Interviewer: The target is a polymer-forming cytoskeletal protein from Bacteroidales: MNMELAKVKKAVEPEVSVNDISRISARTVIKGEISSENDIRVDGKVNGKIFSKGKIVVGPQAIIEGGLACTNVDFLGTMKGDIYVKDLLTVKSNATIEGNINVNKLQVEMGAQINGSCHMITSEEFEKQLSNYVTTVVPEKPSTSVPNKK

The starting design is a 74-residue minibinder: GKRIAFLFENDPKDFKARLYRLEYDEKGELIREELLGEKELPKDEKERRQLNEKLFNLFIKESERVGISFRQKN

Predicted starting complex, target first:
């Protein structure tokens, strides 16, 4: 029985090949922290912190109050708080961001509104800031926080 | 109508910062990409960050010329 030689199998790749995208639907409100190794699409309201190892898409109806950290963002909605992006943040037309933006690359389209600070960071700076941002709910790298209207 | 965007990018692999003006048609296809500036960044991390911030301020000014709203206050 060559079990130690034969078994590895591993077929963990299949789970990675599915479209594992976490989606927060419109009319959904989340208070707290969201962490994922997969991409996230936000169309609802989040009061808290969102982390993804991958891409976050913030839809045009989405409202985020708190924080966002990931590798890439397409931002179409409204946000108040801090954003940390390891690579590219694209701020689409009619999007509104109020707060501190920390990114490596920034694309902004006509009609975007950005109110606050914007700092260009390296991947090393992202990893340092991420360690202070991410909860330990999900794999390691990978603040009153209920924003009221007023 | 056509759409204008600005892209500020760093590439740590080639140690350069680049500022582009991008123009898209009504279908969303990129029809013009104009390099507005390119600067080699120092390898020292602190000097690189300082120069990058200066170049980003230029990006803000170029973006504001087409109606992108930046209210940068620390």
């Amino acid at each position: 029985m060559n079990m130690e030689l034969a078994k590895v199998k591993k077929a963990v790749e299949p789970e990675v090949s599915v479209n594992d995208i976490s989606r927060i639907s419109a009319r959904t409100v989340i208070k707290g922290e969201i962490s994922s190794e997969n991409d996230i699409r936000v169309d609802g309201k989040v009061n808290g912190k969102i982390f993804s190892k991958g891409k976050i898409v913030v839809g045009p109806q989405a409202i985020i109050e708190g924080g966002l950290a990931c590798t890439n963002v397409d931002f179409l909605g409204t946000m108040k708080g801090d954003i940390y992006v390891k690579d590219l943040l694209t701020v689409k037309s009619n999007a509104t961001i109020e707060g501190n933006i920390n990114v490596n690359k920034l694309q902004v389209e006509m009609g975007a509104q950005i109110n606050g600070s914007c700092h260009m960071i390296t991947s090393e700076e992202f990893e340092k800031q991420l360690s202070n941002y991410v909860t330990t709910v999900v794999p390691e790298k990978p603040s009153t926080s209920v924003p009221n209207k007023k | 109508g056509k759409r204008i965007a600005f892209l500020f990018e760093n590439d740590p692999k080639d140690f350069k910062a680049r500022l582009y003006r991008l123009e898209y048609d009504e279908k969303g296809e990129l029809i013009r990409e104009e390099l507005l500036g390119e600067k080699e960044l120092p390898k020292d991390e602190k000097e690189r960050r300082q120069l990058n911030e200066k170049l980003f301020n230029l990006f803000i000014k170029e973006s504001e010329r087409v109606g992108i709203s930046f209210r940068q206050k620390n």

How does it sit?

Designer: The binder's first strand, I4 to N10, runs along target residues N104 to M110, while its fourth strand pairs with target A112 to G116. Its helix lays N52, F56 and F59 against target L106, V108, C118 and M120. Here, every residue numbered above 74 belongs to the target. All the structures and binding effects we discuss are computed, not measured.

Interviewer: The first step is R71K. In the fourth strand, R71 makes backbone hydrogen bonds with I114 and G116 and rests against N115. What happens?

Designer: The modelled interface is essentially unchanged. Lysine keeps those contacts and the positive charge, so arginine's particular tip seems unnecessary. The starting design remains the current lead.

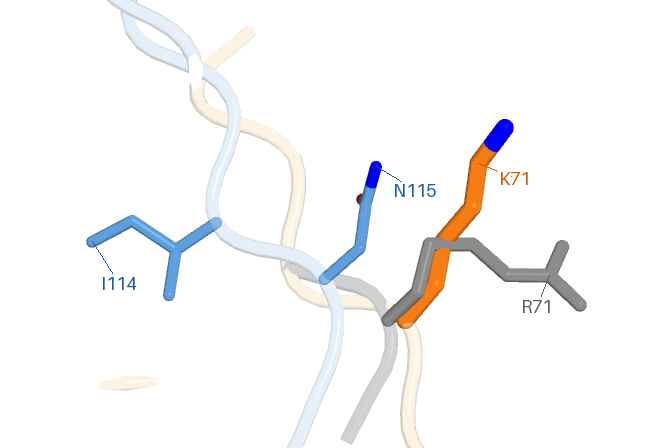
R71K near target I114 and N115, with the old side chain gray, the new one orange and target residues blue. Each close-up shows one of several predicted models, with close polar atoms joined by dashes; a bond that most other predictions lack is treated as absent in the text.

Interviewer: What about Q72N? Its neighbor on that strand, Q72, only grazes G116.

Designer: Predicted binding stays about level. The shorter amide brushes G116 and S117, probably too lightly to matter, and is not kept.

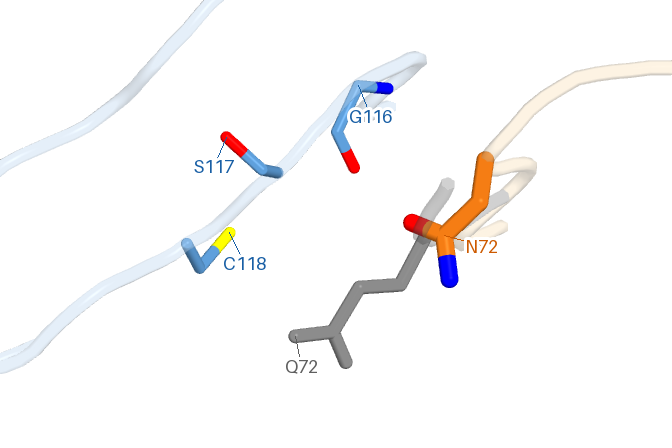
Q72N beside target G116, S117 and C118.

Interviewer: In the first strand, F6 pairs its backbone with V108. How does F6K fare?

Designer: It is predicted to destabilize the complex. No reliable pose emerges, so the new contacts are unknown. The phenylalanine may help form a hydrophobic interior, where a charge would be costly.

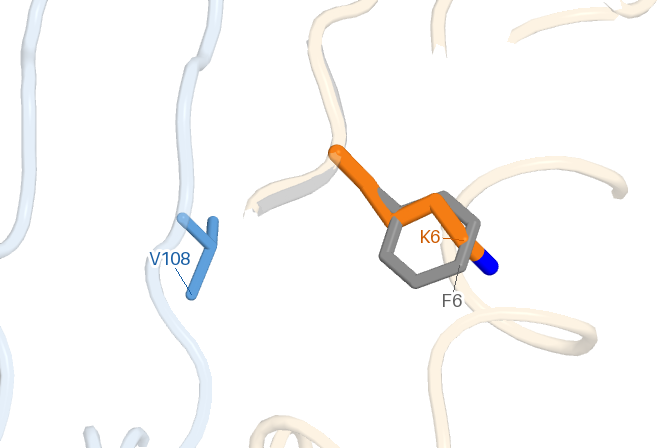
F6K with target V108.

Interviewer: S69, in the fourth strand, forms backbone hydrogen bonds with A112 and I114 and touches Q113. What does S69K do?

Designer: Expected affinity hardly moves. Lysine preserves those contacts, although binder F70 loses touch with V108. Backbone pairing apparently matters more here than side-chain length. The current lead stands.

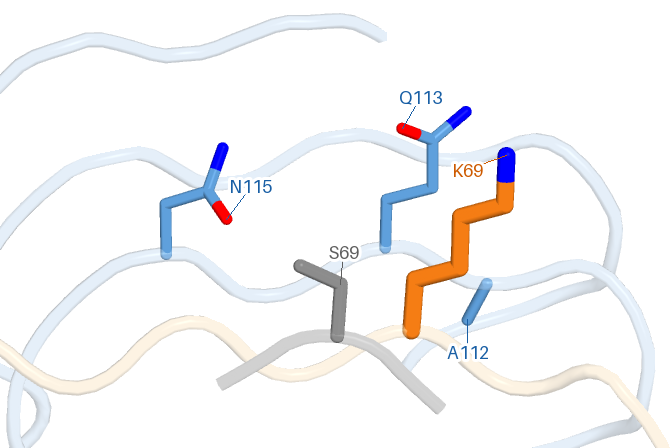
S69K among target A112, Q113 and N115.

Interviewer: On the helix, F59 lies against L106 and V108. And with F59Y?

Designer: The modelled interface deteriorates, and the binder's placement becomes too uncertain to describe. Tyrosine adds just a hydroxyl, but a polar group pressed against leucine and valine would plausibly lack a hydrogen-bond partner.

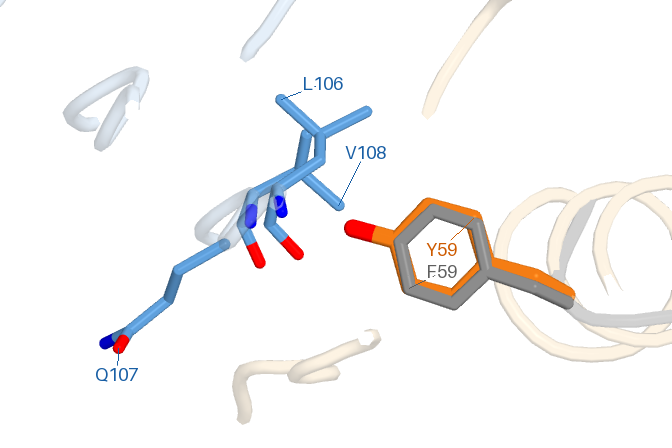
F59Y, laid onto the earlier pose, near target L106, Q107 and V108.

Interviewer: The next mutation is F70W, where the fourth strand's phenylalanine meets V108 and I114.

Designer: Predicted stability is much the same. Tryptophan touches the same residues, suggesting room for a larger ring but no reward for it. Phenylalanine stays.

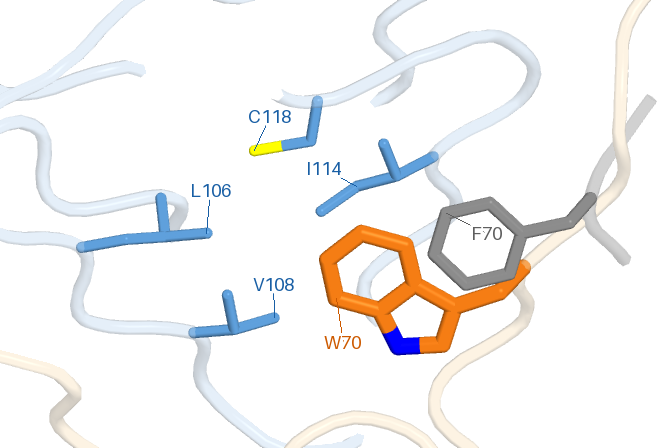
F70W with target L106, V108, I114 and C118.

Interviewer: Near the end of that strand, K73 just brushes G116. Does K73N matter?

Designer: It makes no appreciable difference to predicted binding and is set aside. Asparagine is equally loosely engaged with G116, so the lysine's charge probably contributes little.

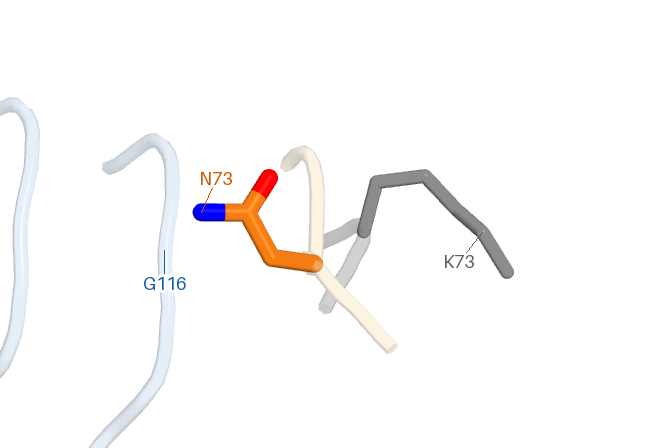
K73N next to target G116.

Interviewer: Back on the helix, N52 sits against M120. What comes of N52I?

Designer: The modelled interface neither improves nor deteriorates noticeably. Isoleucine still meets M120, and binder L22 now touches Q107. A hydrophobic side chain looks a natural match for methionine, but the contacts don't explain why it gains nothing. We still have the starting design.

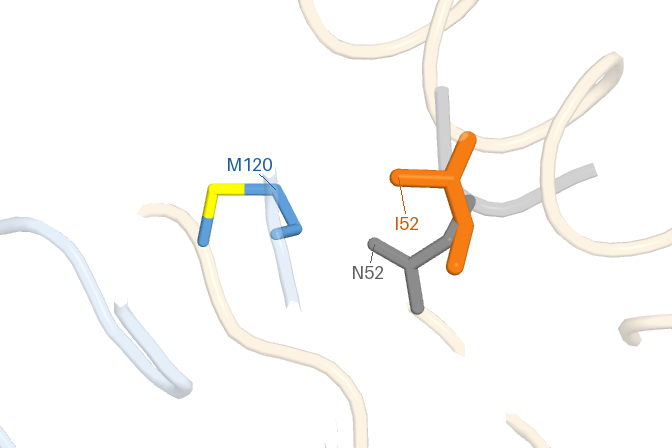
N52I against target M120.

Interviewer: Take F6L, again at the phenylalanine whose backbone pairs with V108.

Designer: This mutation is expected to enhance affinity, and it gives a new current lead. Leucine keeps the pairing with V108. Elsewhere, binder G67 and K73 gain backbone hydrogen bonds with G111 and G116, respectively, while F70 comes away from V108. A smaller side chain that is still hydrophobic may let the binder settle so that its strands pair more fully with the target.

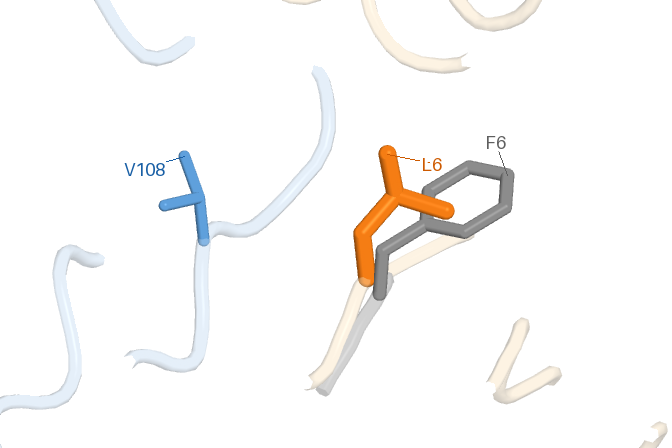
F6L with target V108.

Interviewer: In this current lead, N10 at the end of the first strand makes only glancing contact with N104, K105 and M120. What follows from N10L?

Designer: The modelled interface improves greatly, so N10L joins F6L in the current lead. Leucine lies against M120, and its backbone hydrogen-bonds with N104. Binder F15 reaches T122, and E45 contacts E125 and hydrogen-bonds to Q129, though F56 leaves L106. The likely reason is that a nonpolar side chain on the methionine anchors this end of the strand and extends the pairing.

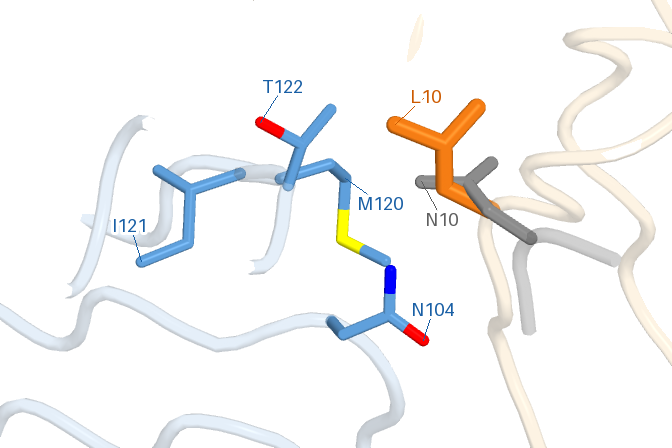
N10L among target N104, M120, I121 and T122.

Interviewer: K73 now touches G116 and shares a backbone hydrogen bond with it. What does K73N do in this setting?

Designer: Once more, expected affinity is about unchanged. Asparagine retains the contact and the bond, as one might expect of an interaction made through the main chain. Lysine remains.

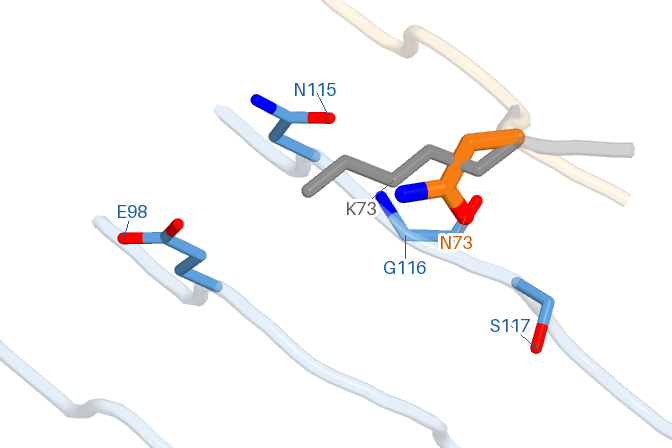
K73N near target E98, N115, G116 and S117.

Interviewer: And L6N, replacing the leucine that pairs with V108?

Designer: That is predicted to diminish binding sharply. The bond to V108 survives and binder F56 regains L106, but hydrogen bonds disappear from E45 to Q129, R48 to M120 and K73 to G116. Asparagine is close to leucine in size, which points to polarity as the problem.

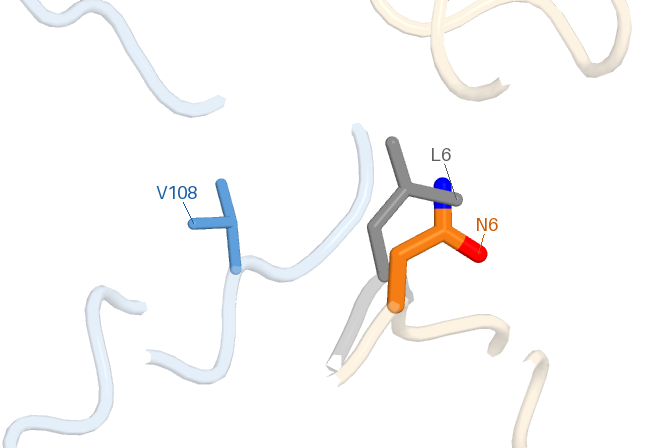
L6N with target V108.

Interviewer: The helix residue F56 now rests on C118 and M120. How does F56Y compare?

Designer: It is expected to reduce affinity. Tyrosine hydrogen-bonds to the backbone of G116 instead of making those contacts. Binder N52 also loses its bond to C118, and F59 its contact with V108. Satisfying the hydroxyl seems to cost the helix more valuable packing.

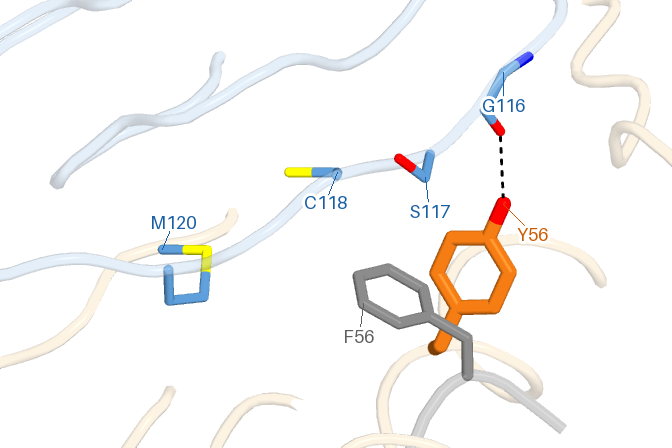
F56Y near target G116, S117, C118 and M120.

Interviewer: In the loop before the fourth strand, I68 nestles against V108, E109 and M110. What about I68L?

Designer: The prediction is a strongly destabilized complex. Leucine touches the same residues. Binder L22 even gains contact with Q107, and N52 with H119 and the backbone of M120, but G67 loses its backbone bond to G111. Isoleucine branches closer to the main chain, which may hold the loop in shape for that bond, though the contacts hardly explain so large a drop.

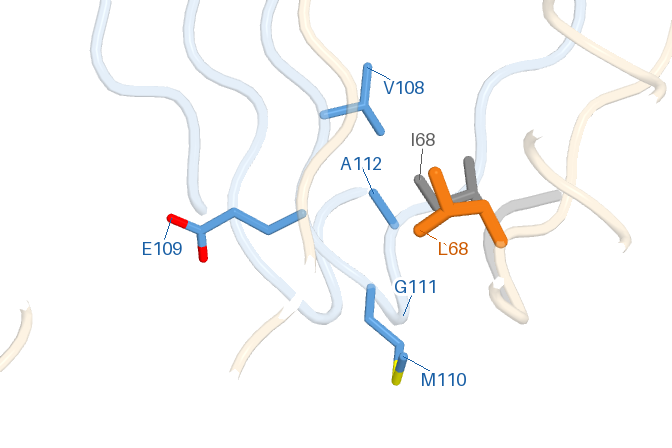
I68L beside target V108 through A112.

Interviewer: R71 still pairs through its backbone with I114 and G116. What happens with R71Y?

Designer: Predicted binding holds roughly steady, so the current lead is unchanged. Tyrosine maintains the pairing and leans on N115. With arginine, lysine and tyrosine all tolerated, the backbone probably does the work.

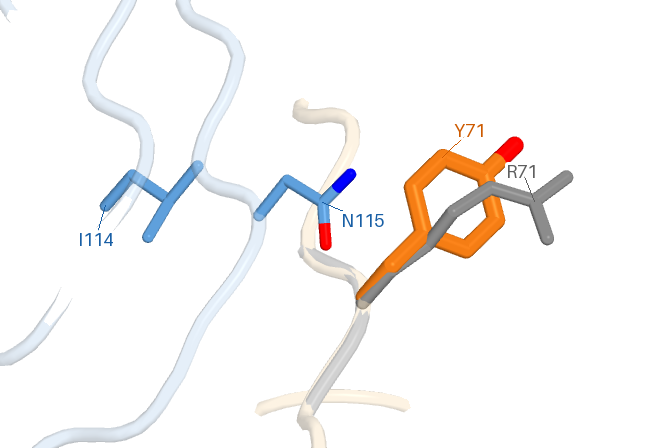
R71Y with target I114 and N115.

Interviewer: Consider L6K, at the first-strand leucine paired with V108.

Designer: The modelled interface deteriorates severely. The pairing persists, but binder F56 trades M120 for S117, and S69 loses Q113. As with F6K, a charge seems to disturb a position that needs to be hydrophobic.

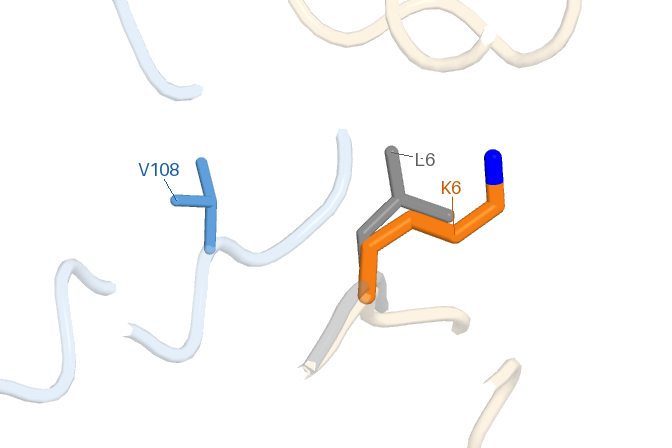
L6K with target V108.

Interviewer: And L6P, at that same leucine with its backbone bond to V108?

Designer: It is expected to reduce affinity drastically. Proline only skims L106, Q107 and V108. Binder I4 loses its hold on M110, and A5 leaves E109. New contacts from R3 to E109, A5 to Q107 and L10 to I121 evidently fail to compensate. Proline is nonpolar, but it has no backbone NH to donate, which probably breaks the strand pairing.

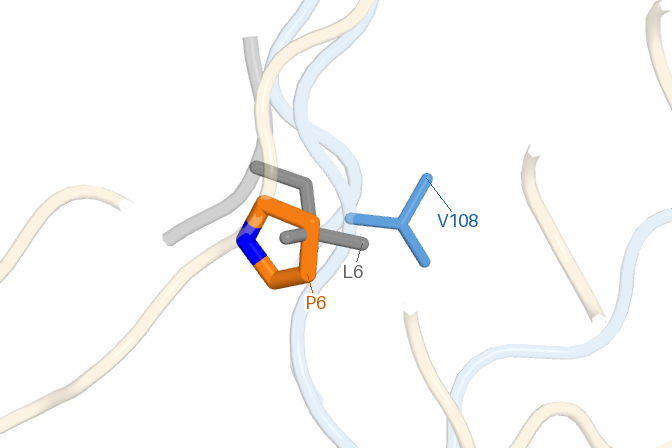
L6P with target V108.

Interviewer: Which design comes out best overall?

Designer: The one carrying F6L and N10L. Its modelled interface is confident, and the pair is predicted to boost binding greatly over the start.

Its sequence is: GKRIALLFELDPKDFKARLYRLEYDEKGELIREELLGEKELPKDEKERRQLNEKLFNLFIKESERVGISFRQKN

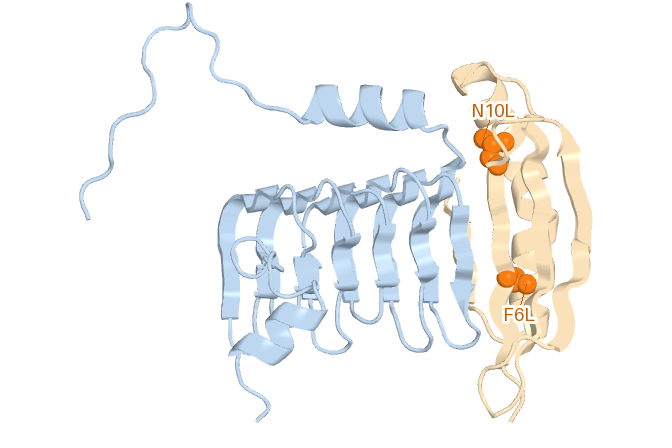
The whole final complex, with the target pale blue, the binder pale orange and the side chains at positions 6 and 10 as orange spheres.

Interviewer: So what does this target want from a binder?

Designer: The predictions favor backbone pairing along two target strands, with hydrophobic packing between them. Binder positions 4, 6, 8 and 10 pair with M110, V108, L106 and N104, while 67, 69, 71 and 73 pair along G111 to G116.

Among the residues tried, they favor leucine at 6, leucine at 10 against M120, and isoleucine at 68 against V108 to M110. Phenylalanine is preferred at 56, on C118 and M120, and at 59, on V108. Position 70 accepts phenylalanine or tryptophan against I114, and positions 52, 69 and 71 to 73 tolerate the substitutions tried.

They argue against lysine, asparagine or proline at 6, an added hydroxyl at 56 or 59, and even the seemingly mild swap to leucine at 68.